User: The target is small ribosomal subunit protein uS9: MTQQQYYYGTGRRKTAIARVRVYNTPGGSTVNGRPIDEVFTVGAWLRQAISPLQVTDLADKVTVVAKTHGGGTAGQAGAFAHGLARALVVMDENYRKPLRAAGLMTRDPRMKESKKYGLKRARKAPQYTKR
The starting nanobody, numbered sequentially along the chain, is: QVQLQESGGGLVQAGSSLRLACAATGSIFSKYTRGWYRQAPGKQRGMVAIISSNGRTIYADSVKGRFTISRDNAKNTVYLQMNSLKPEDTATYYCHAYYLRYRSGDLDYDSYWGQGTQVTVSS

Backbone model:
Amino acid sequence: MTQQQYYYGTGRRKTAIARVRVYNTPGGSTVNGRPIDEVFTVGAWLRQAISPLQVTDLADKVTVVAKTHGGGTAGQAGAFAHGLARALVVMDENYRKPLRAAGLMTRDPRMKESKKYGLKRARKAPQYTKR
Amino acid sequence: QVQLQESGGGLVQAGSSLRLACAATGSIFSKYTRGWYRQAPGKQRGMVAIISSNGRTIYADSVKGRFTISRDNAKNTVYLQMNSLKPEDTATYYCHAYYLRYRSGDLDYDSYWGQGTQVTVSS
């Protein structure tokens, strides 16, 4: 009776991988069976992970269920965001443009970042060596 | 202040049914997503069923067709009807209320858990 139709996206960030399901119904987000705020405990990681929902204004309109592995937690947050963005585009192609403008359609958004930062990439290129 | 209280757990034979209830006190609003999670010994807590504010449901694959989640917003209560119980359903069952919101440009996450109720299914 209830439909559990979902839209699927795979995301990657360095060695981290996320397999993301999006349900077009209001709900919370889970990662590896746990609420997302128990997995991405640092606020910056959580904001990164769910930024596709902010960009599309879908935070209170969809439910996200994901499995992640590999890399560190920060990398998994990036992989989650990438997979979520791709799943949202599968759900509705009209989301591609705002998600691409926000750099969320690439696995390493700093490599395809907008012209906002001029010629430099978002990644840290020059840095003193620390050990 | 928000509190969630589970009830209806117990010891039953395989093939039996149980109905869990989760009553909320405090300022739980109808826009919250409610859900049931379970944790068996030695395992991480995992999602069983979620019901959105508009009544739509999502189930873990292992419980589809056997479990039904429902909500009664007037009583601020969520139920989990568990049919055809199996020993592998043995776990502590927790109810959950959840809402993402934006506040002053920041994203905030309201999340509340109950204390848990034990369900034990013997063969």
């Amino acid at each position: 009776m209830t439909q559990q139709q979902y839209y699927y996206g795979t995301g990657r960030r360095k060695t981290a991988i996320a397999r993301v399901r999006v349900y077009n119904t209001p709900g919370g987000s889970t990662v590896n069976g746990r609420p997302i705020d128990e997995v991405f405990t640092v606020g910056a990681w959580l904001r990164q992970a769910i930024s596709p929902l902010q960009v599309t204004d879908l935070a209170d309109k969809v439910t996200v269920v994901a499995k992640t592995h590999g890399g560190g937690t920060a990398g998994q947050a990036g992989a989650f965001a990438h997979g979520l963005a791709r799943a949202l585009v599968v759900m509705d192609e009209n989301y591609r443009k705002p998600l691409r403008a926000a750099g969320l359609m690439t696995r390493d958004p700093r490599m395809k970042e907008s012209k906002k930062y001029g010629l430099k990439r978002a990644r840290k290129a020059p840095q003193y060596t620390k050990r | 202040q928000v509190q969630l209280q589970e009830s209806g757990g117990g010891l039953v034979q395989a093939g039996s049914s149980l109905r869990l209830a989760c009553a909320a006190t405090g300022s739980i609003f109808s826009k919250y997503t409610r859900g049931w999670y379970r944790q068996a010994p030695g395992k991480q807590r995992g999602m069983v069923a979620i019901i959105s504010s508009n009544g739509r449901t999502i189930y873990a694959d292992s419980v589809k067709g056997r479990f039904t989640i429902s909500r009664d917003n007037a009583k601020n209560t969520v139920y989990l009807q568990m049919n055809s119980l199996k020993p592998e359903d043995t776990a502590t069952y927790y109810c959950h209320a959840y809402y993402l919101r934006y506040r002053s440009g920041d994203l905030d996450y309201d999340s509340y858990w109950g204390q848990g109720t034990q369900v034990t299914v013997s063969s």

Advisor: All structures and binding effects here come from computational prediction, not measurement.

User: Do the replacements R56K and L100Y together reduce the binder's affinity for the target?

Advisor: No, they raise the predicted affinity. The starting design has no reliable binding pose, and this one does. In CDR3, Y100 hydrogen-bonds to the target's S29 and packs against its I50, L53 and A59, a nonpolar patch suited to an aromatic ring. In CDR2, K56 rests on the target's T25. Their separate contributions are unclear, and both enter the current lead.

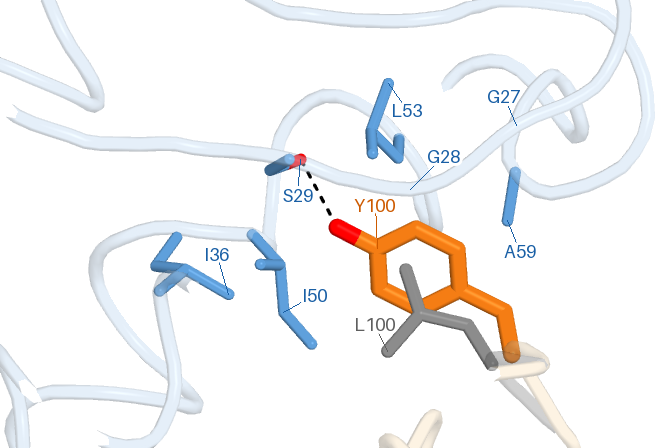
L100Y is shown near target S29, I50, L53 and A59, with the old side chain gray, the new one orange and target residues blue. Each close-up shows one of several predicted models, with close polar atoms joined by dashes; the text follows the consensus of the predictions, so the two can differ.

User: Would you be able to tell me whether Y100D damages the interface?

Advisor: Yes, predicted binding suffers badly, and the design has no dependable pose. Aspartate probably lacks tyrosine's reach toward the target's S29, and it offers a charge where the ring covers target I50, L53 and A59. Y100 stays.

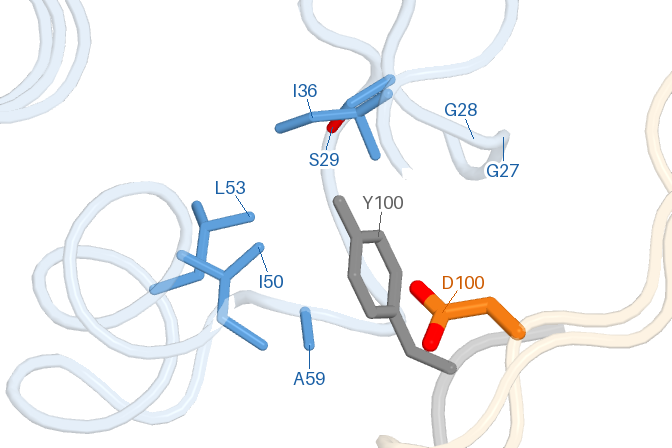
Y100D is shown with target S29, I50, L53 and A59.

User: Briefly: I50Y, H96Y and Y109H, and binding?

Advisor: They impair modelled binding, leaving the pose uncertain. In the current lead, the binder's I50 in CDR2 only grazes target T63, while in CDR3, H96 packs against target P35 and Y109 against target I36 and D37. The larger tyrosines may crowd their surroundings, or histidine may cover less surface at 109, but the effects cannot be separated. None is kept.

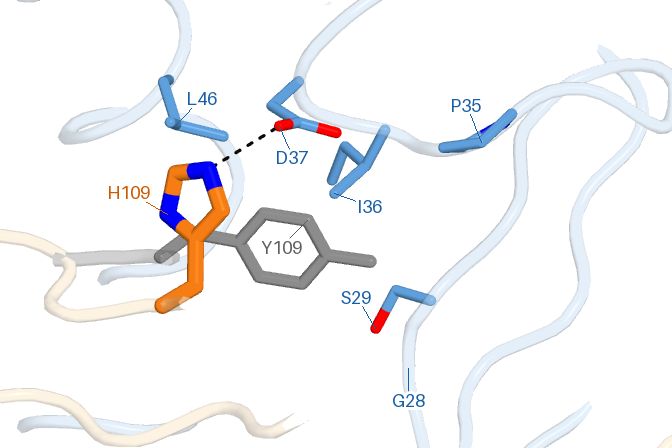
Y109H is shown with target P35, I36, D37 and L46.

User: What's the binding outcome of T33P?

Advisor: No meaningful shift is predicted. Threonine and proline at this CDR1 position both sit against the target's G27. Binder D106 and Y109 gain packing on target R47 and G28 respectively, while binder N54 and H96 lose theirs on target P26 and P35. These changes may cancel, and the current lead stands.

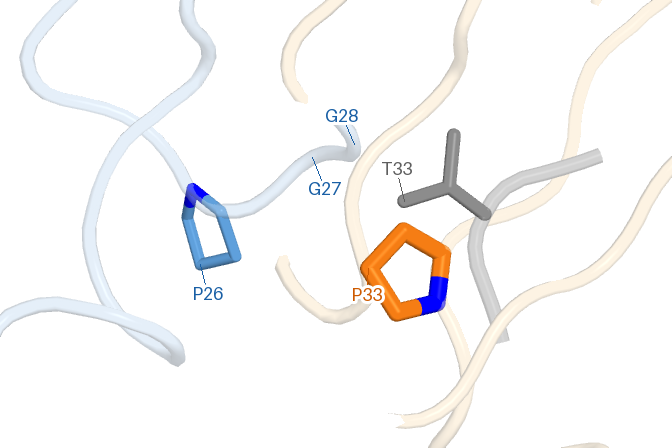
T33P is shown beside target P26, G27 and G28.

User: How does Y100T look for binding?

Advisor: Very poor: predicted binding deteriorates sharply, and no clear pose emerges. Threonine has a hydroxyl too, but it is probably too short to reach the target's S29 while covering its I50, L53 and A59 as tyrosine does. Y100 is retained.

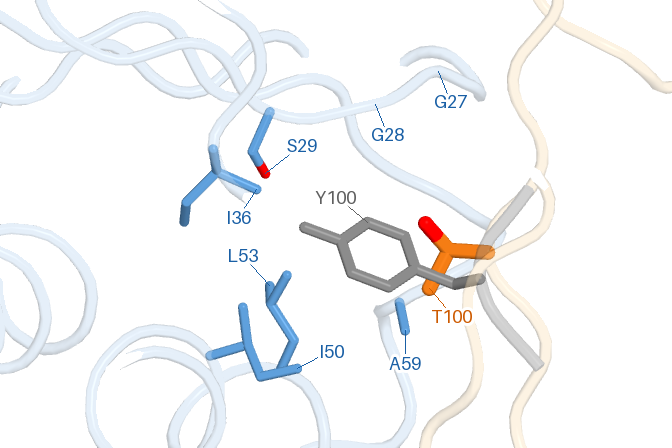
Y100T is shown with target S29, I50, L53 and A59.

User: How would Y102F change the interaction with the target?

Advisor: It would be expected to weaken it, and the pose becomes unreliable. Y102 in CDR3 packs against Q54 on a target helix. Phenylalanine removes only the hydroxyl, which may suit these polar surroundings, but no hydrogen bond to the target appears there, so the contacts don't explain the loss. Y102 stays.

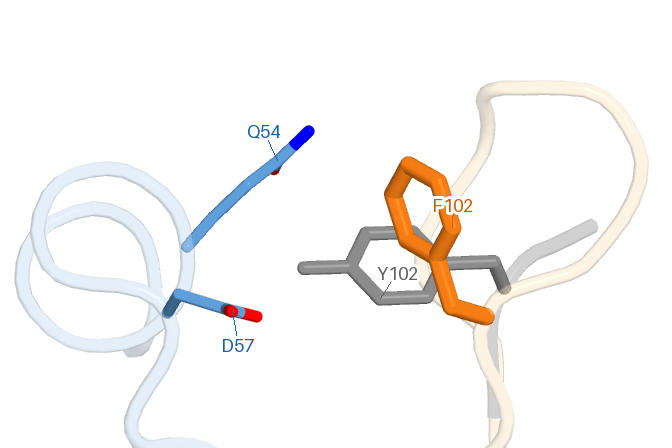
Y102F is shown near target Q54 and D57.

User: Do D106S and L107N reduce the binder's affinity?

Advisor: Yes, they greatly reduce the computed affinity, with no trustworthy pose left. Both lie in CDR3. D106 only brushes the target's R47 and Q54, whereas L107 packs against target I50, L53, Q54 and A59, and its backbone hydrogen-bonds to Q54. Putting polar asparagine on that largely nonpolar patch is a plausible cause, though losing the negative charge near R47 could also matter. Neither is carried forward.

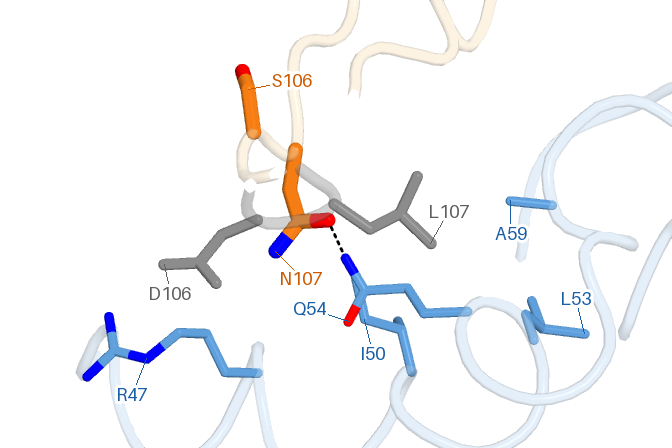
L107N and D106S are shown with target R47, I50, L53, Q54 and A59.

User: Can you tell me whether S52R damages the interface?

Advisor: Yes, binding likely suffers heavily, and the model cannot place the binder with confidence. S52 in CDR2 hydrogen-bonds to the target's T25 and lies against its P26. A small serine suits such a close approach to the loop, where a long, charged arginine probably has no room. S52 remains.

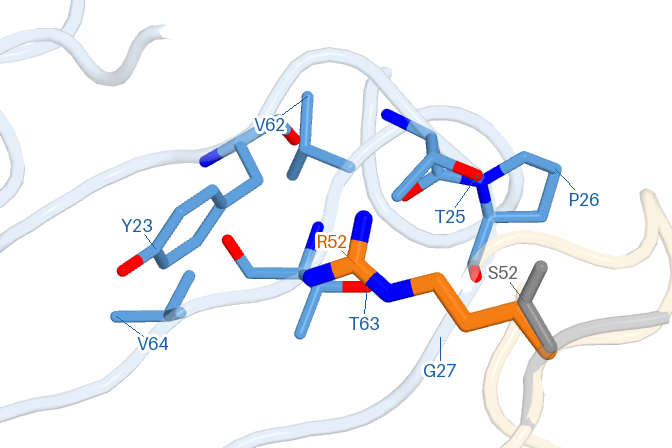
S52R is laid onto the earlier design's pose, near target Y23, T25, P26 and G27.

User: Briefly: K56T and binding?

Advisor: Essentially no predicted effect. Threonine keeps lysine's packing on the target's T25 and adds a hydrogen bond to it. Meanwhile, binder L107 loses its packing and backbone hydrogen bond with target Q54, and binder Y109 loses contact with target I36, perhaps offsetting the gain. The current lead keeps K56.

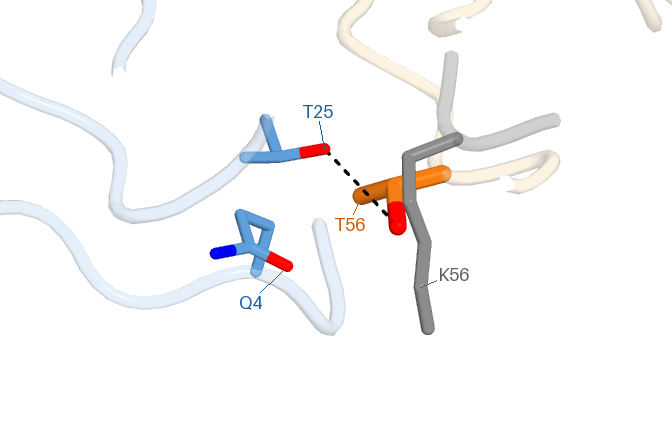
K56T is shown with target Q4 and T25.

User: What's the binding outcome of T33P, I58L and Y99R together?

Advisor: A predicted improvement. P33 touches the target's P26 as well as G27. In CDR2, L58 gives up isoleucine's packing on target Y23 and T63, and position 99 in CDR3 has no stable target contact before or after. Elsewhere, binder D106 packs and forms a salt bridge with target R47, and binder Y109 reaches target G28, while binder N54 leaves target P26.

The salt bridge may help, but no single replacement can take the credit, and T33P alone is neutral. All three join the current lead.

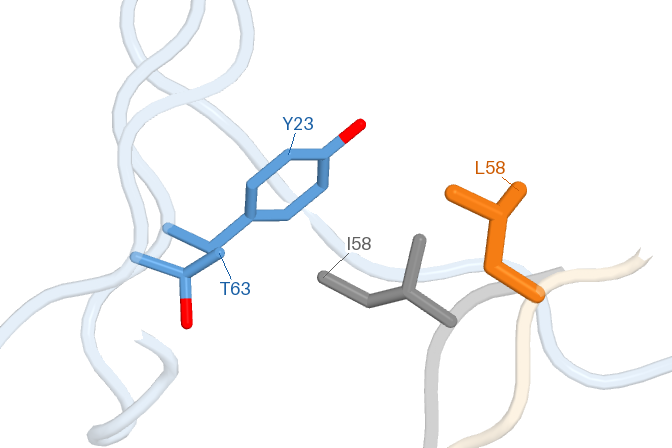
I58L is shown with target Y23 and T63.

User: How does Y100W look for binding?

Advisor: Poor: modelled binding deteriorates, although a pose survives. Tryptophan still covers the target's I50, L53 and A59, and adds packing on its D60 and a hydrogen bond to the A59 backbone. However, the bond to target S29 disappears. The binder's Y37, M47 and I50 gain contacts, while its K56, H96 and Y109 lose some.

Together with aspartate and threonine, this suggests that the site favors a ring of tyrosine's size with a hydroxyl that reaches S29. Y100 stays.

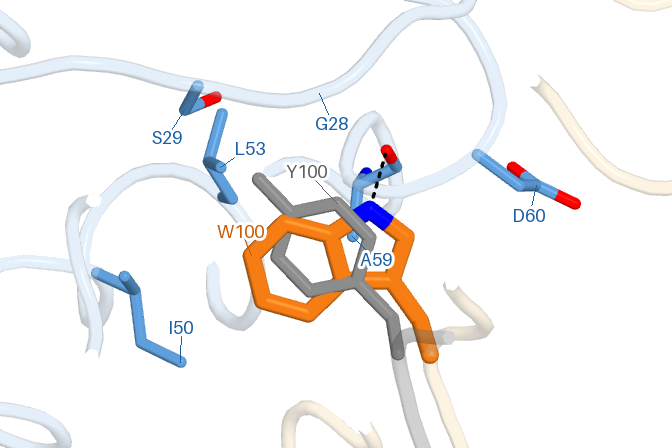
Y100W is shown with target S29, I50, L53, A59 and D60.

User: How would N54D change the interaction?

Advisor: It would strengthen it, according to the prediction. In CDR2, N54 hydrogen-bonds to the target's T25, yet D54 makes only glancing contact there, so the contacts don't account for the gain. A negative charge might suit this target, which is rich in arginine and lysine, but that is conjecture. This design becomes the current lead.

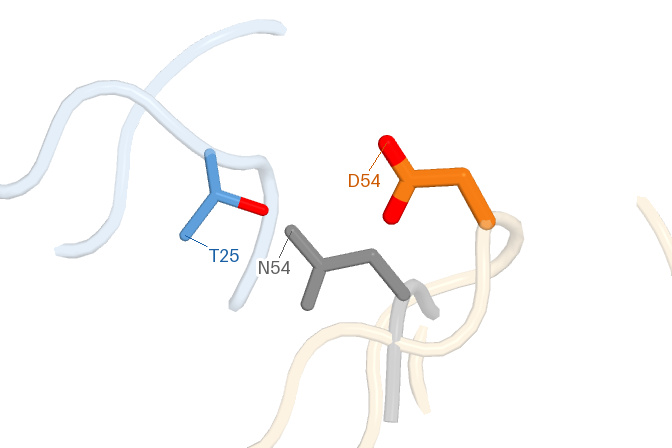
N54D is shown beside target T25.

User: Does Y109R reduce the binder's affinity?

Advisor: Yes, predicted affinity falls steeply. Arginine forms a salt bridge with the target's D37 but gives up tyrosine's packing on target G28, I36, D37 and L46. Binder Y37 and M47 pick up target T30, while binder Y37, H96 and Y98 lose contacts with target R34, P35 and G28 respectively. Broad packing by the ring seems to be worth more here than a charge pair. Y109 is retained.

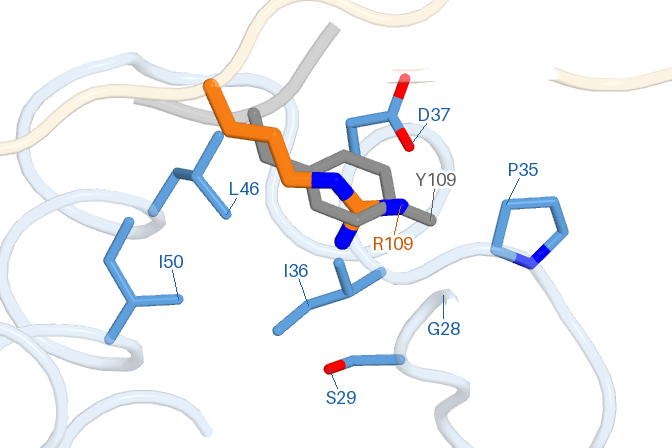
Y109R is shown with target G28, I36, D37 and L46.

User: Would you be able to tell me whether Y98N damages the interface?

Advisor: No, it likely benefits binding. Y98 in CDR3 packs against the target's G27 and G28 and hydrogen-bonds to their backbone, whereas asparagine hardly reaches them. Binder P33 also loses contact with target P26.

In exchange, binder S52 packs on target T25, and binder S53 packs on target P26 and forms a backbone-to-backbone hydrogen bond with it. The smaller side chain may let this target loop settle against CDR2. N98 enters the current lead.

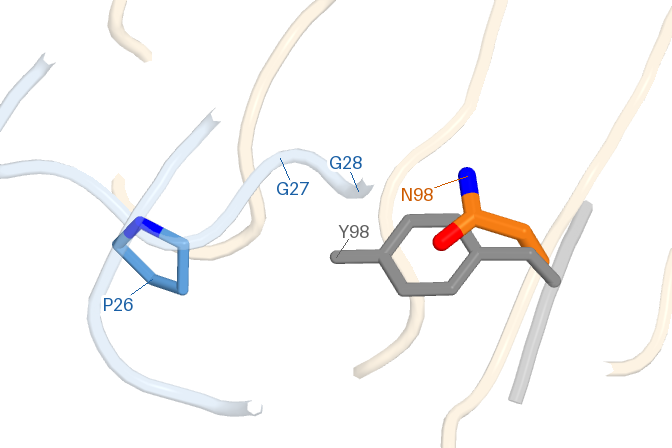
Y98N is shown with target P26, G27 and G28.

User: Briefly: L58V, G105T and Y109R, and binding?

Advisor: They severely impair predicted binding, and no convincing pose remains. In the current lead, L58 packs on the target's Y23, and the backbone of G105 in CDR3 hydrogen-bonds to target Q54. Y109 lies against target G28, S29, I36, D37 and L46 and hydrogen-bonds to the S29 backbone.

Y109R is a likely contributor, given its effect alone. A shorter valine or the loss of glycine's flexibility could add to the harm. None is kept.

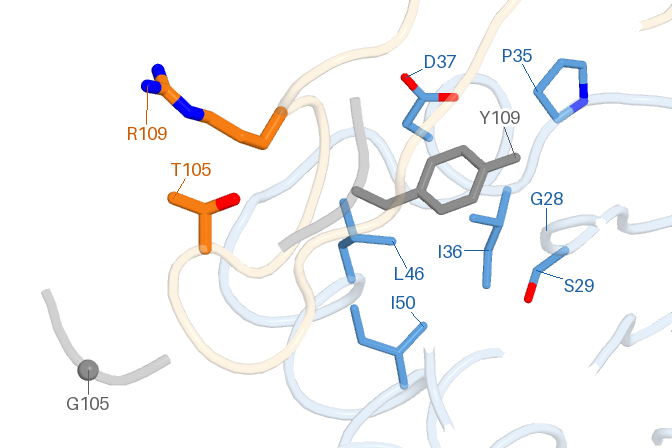
Y109R and G105T are laid onto the earlier design's pose, with target S29, I36, D37 and L46 among the residues drawn.

User: What's the binding outcome of S111D?

Advisor: A large predicted reduction. S111 in CDR3 hydrogen-bonds to the target's D37 through both backbone and side chain. Aspartate loses those bonds and puts a negative charge next to D37, which probably repels it. Binder Y37 also loses target R34, and binder S53 loses its hold on target P26. S111 stays.

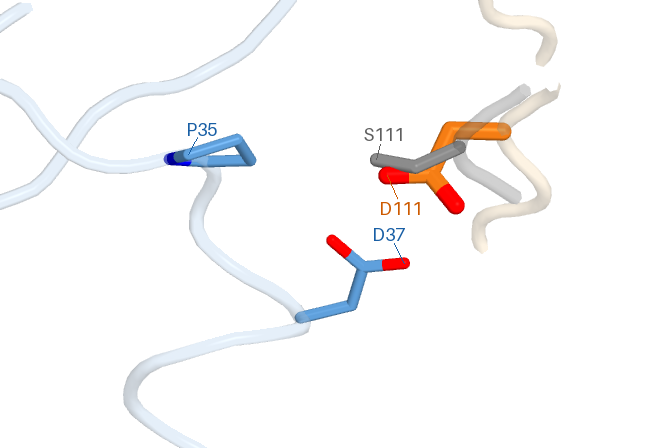
S111D is shown with target P35 and D37.

User: Which design is best overall?

Advisor: The one carrying T33P, N54D, R56K, I58L, Y98N, Y99R and L100Y. Its predicted binding is far better than the starting design's, and its interface is modelled with confidence.

Its sequence is: QVQLQESGGGLVQAGSSLRLACAATGSIFSKYPRGWYRQAPGKQRGMVAIISSDGKTLYADSVKGRFTISRDNAKNTVYLQMNSLKPEDTATYYCHANRYRYRSGDLDYDSYWGQGTQVTVSS

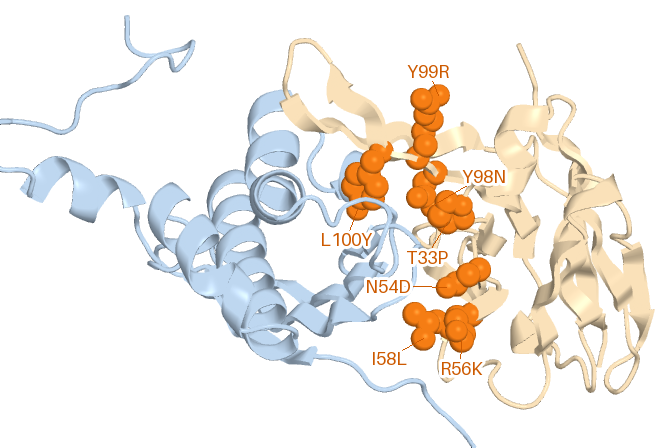
The whole final complex is shown with the target pale blue, the binder pale orange and the side chains that differ from the start as orange spheres.

User: What does this target want from a binder?

Advisor: The predictions favor a CDR3 that covers the target's nonpolar patches and hydrogen-bonds along their edges. Binder Y100 and L107 share target I50, L53 and A59, while binder Y109 covers target I36 and L46, and both tyrosines bond to target S29. Around them, the favored binder residues are tyrosine at 102 against target Q54, aspartate at 106 opposite target R47, and a neutral hydrogen-bond donor such as serine at 111 beside target D37.

At the target loop from T25 to G28, the predictions favor compact polar side chains on the binder: serine at 52, aspartate at 54 and asparagine at 98. Binder position 56 tolerates lysine or threonine, and 33 threonine or proline. Framework residues complete the modelled interface, with binder Y37 on target R34 and P35, and binder R45 and W113 engaging target E38.

The binder changes they disfavor are short polar residues or tryptophan at 100, phenylalanine at 102, a bulky arginine at 52, arginine in place of the ring at 109, and a negative charge at 111.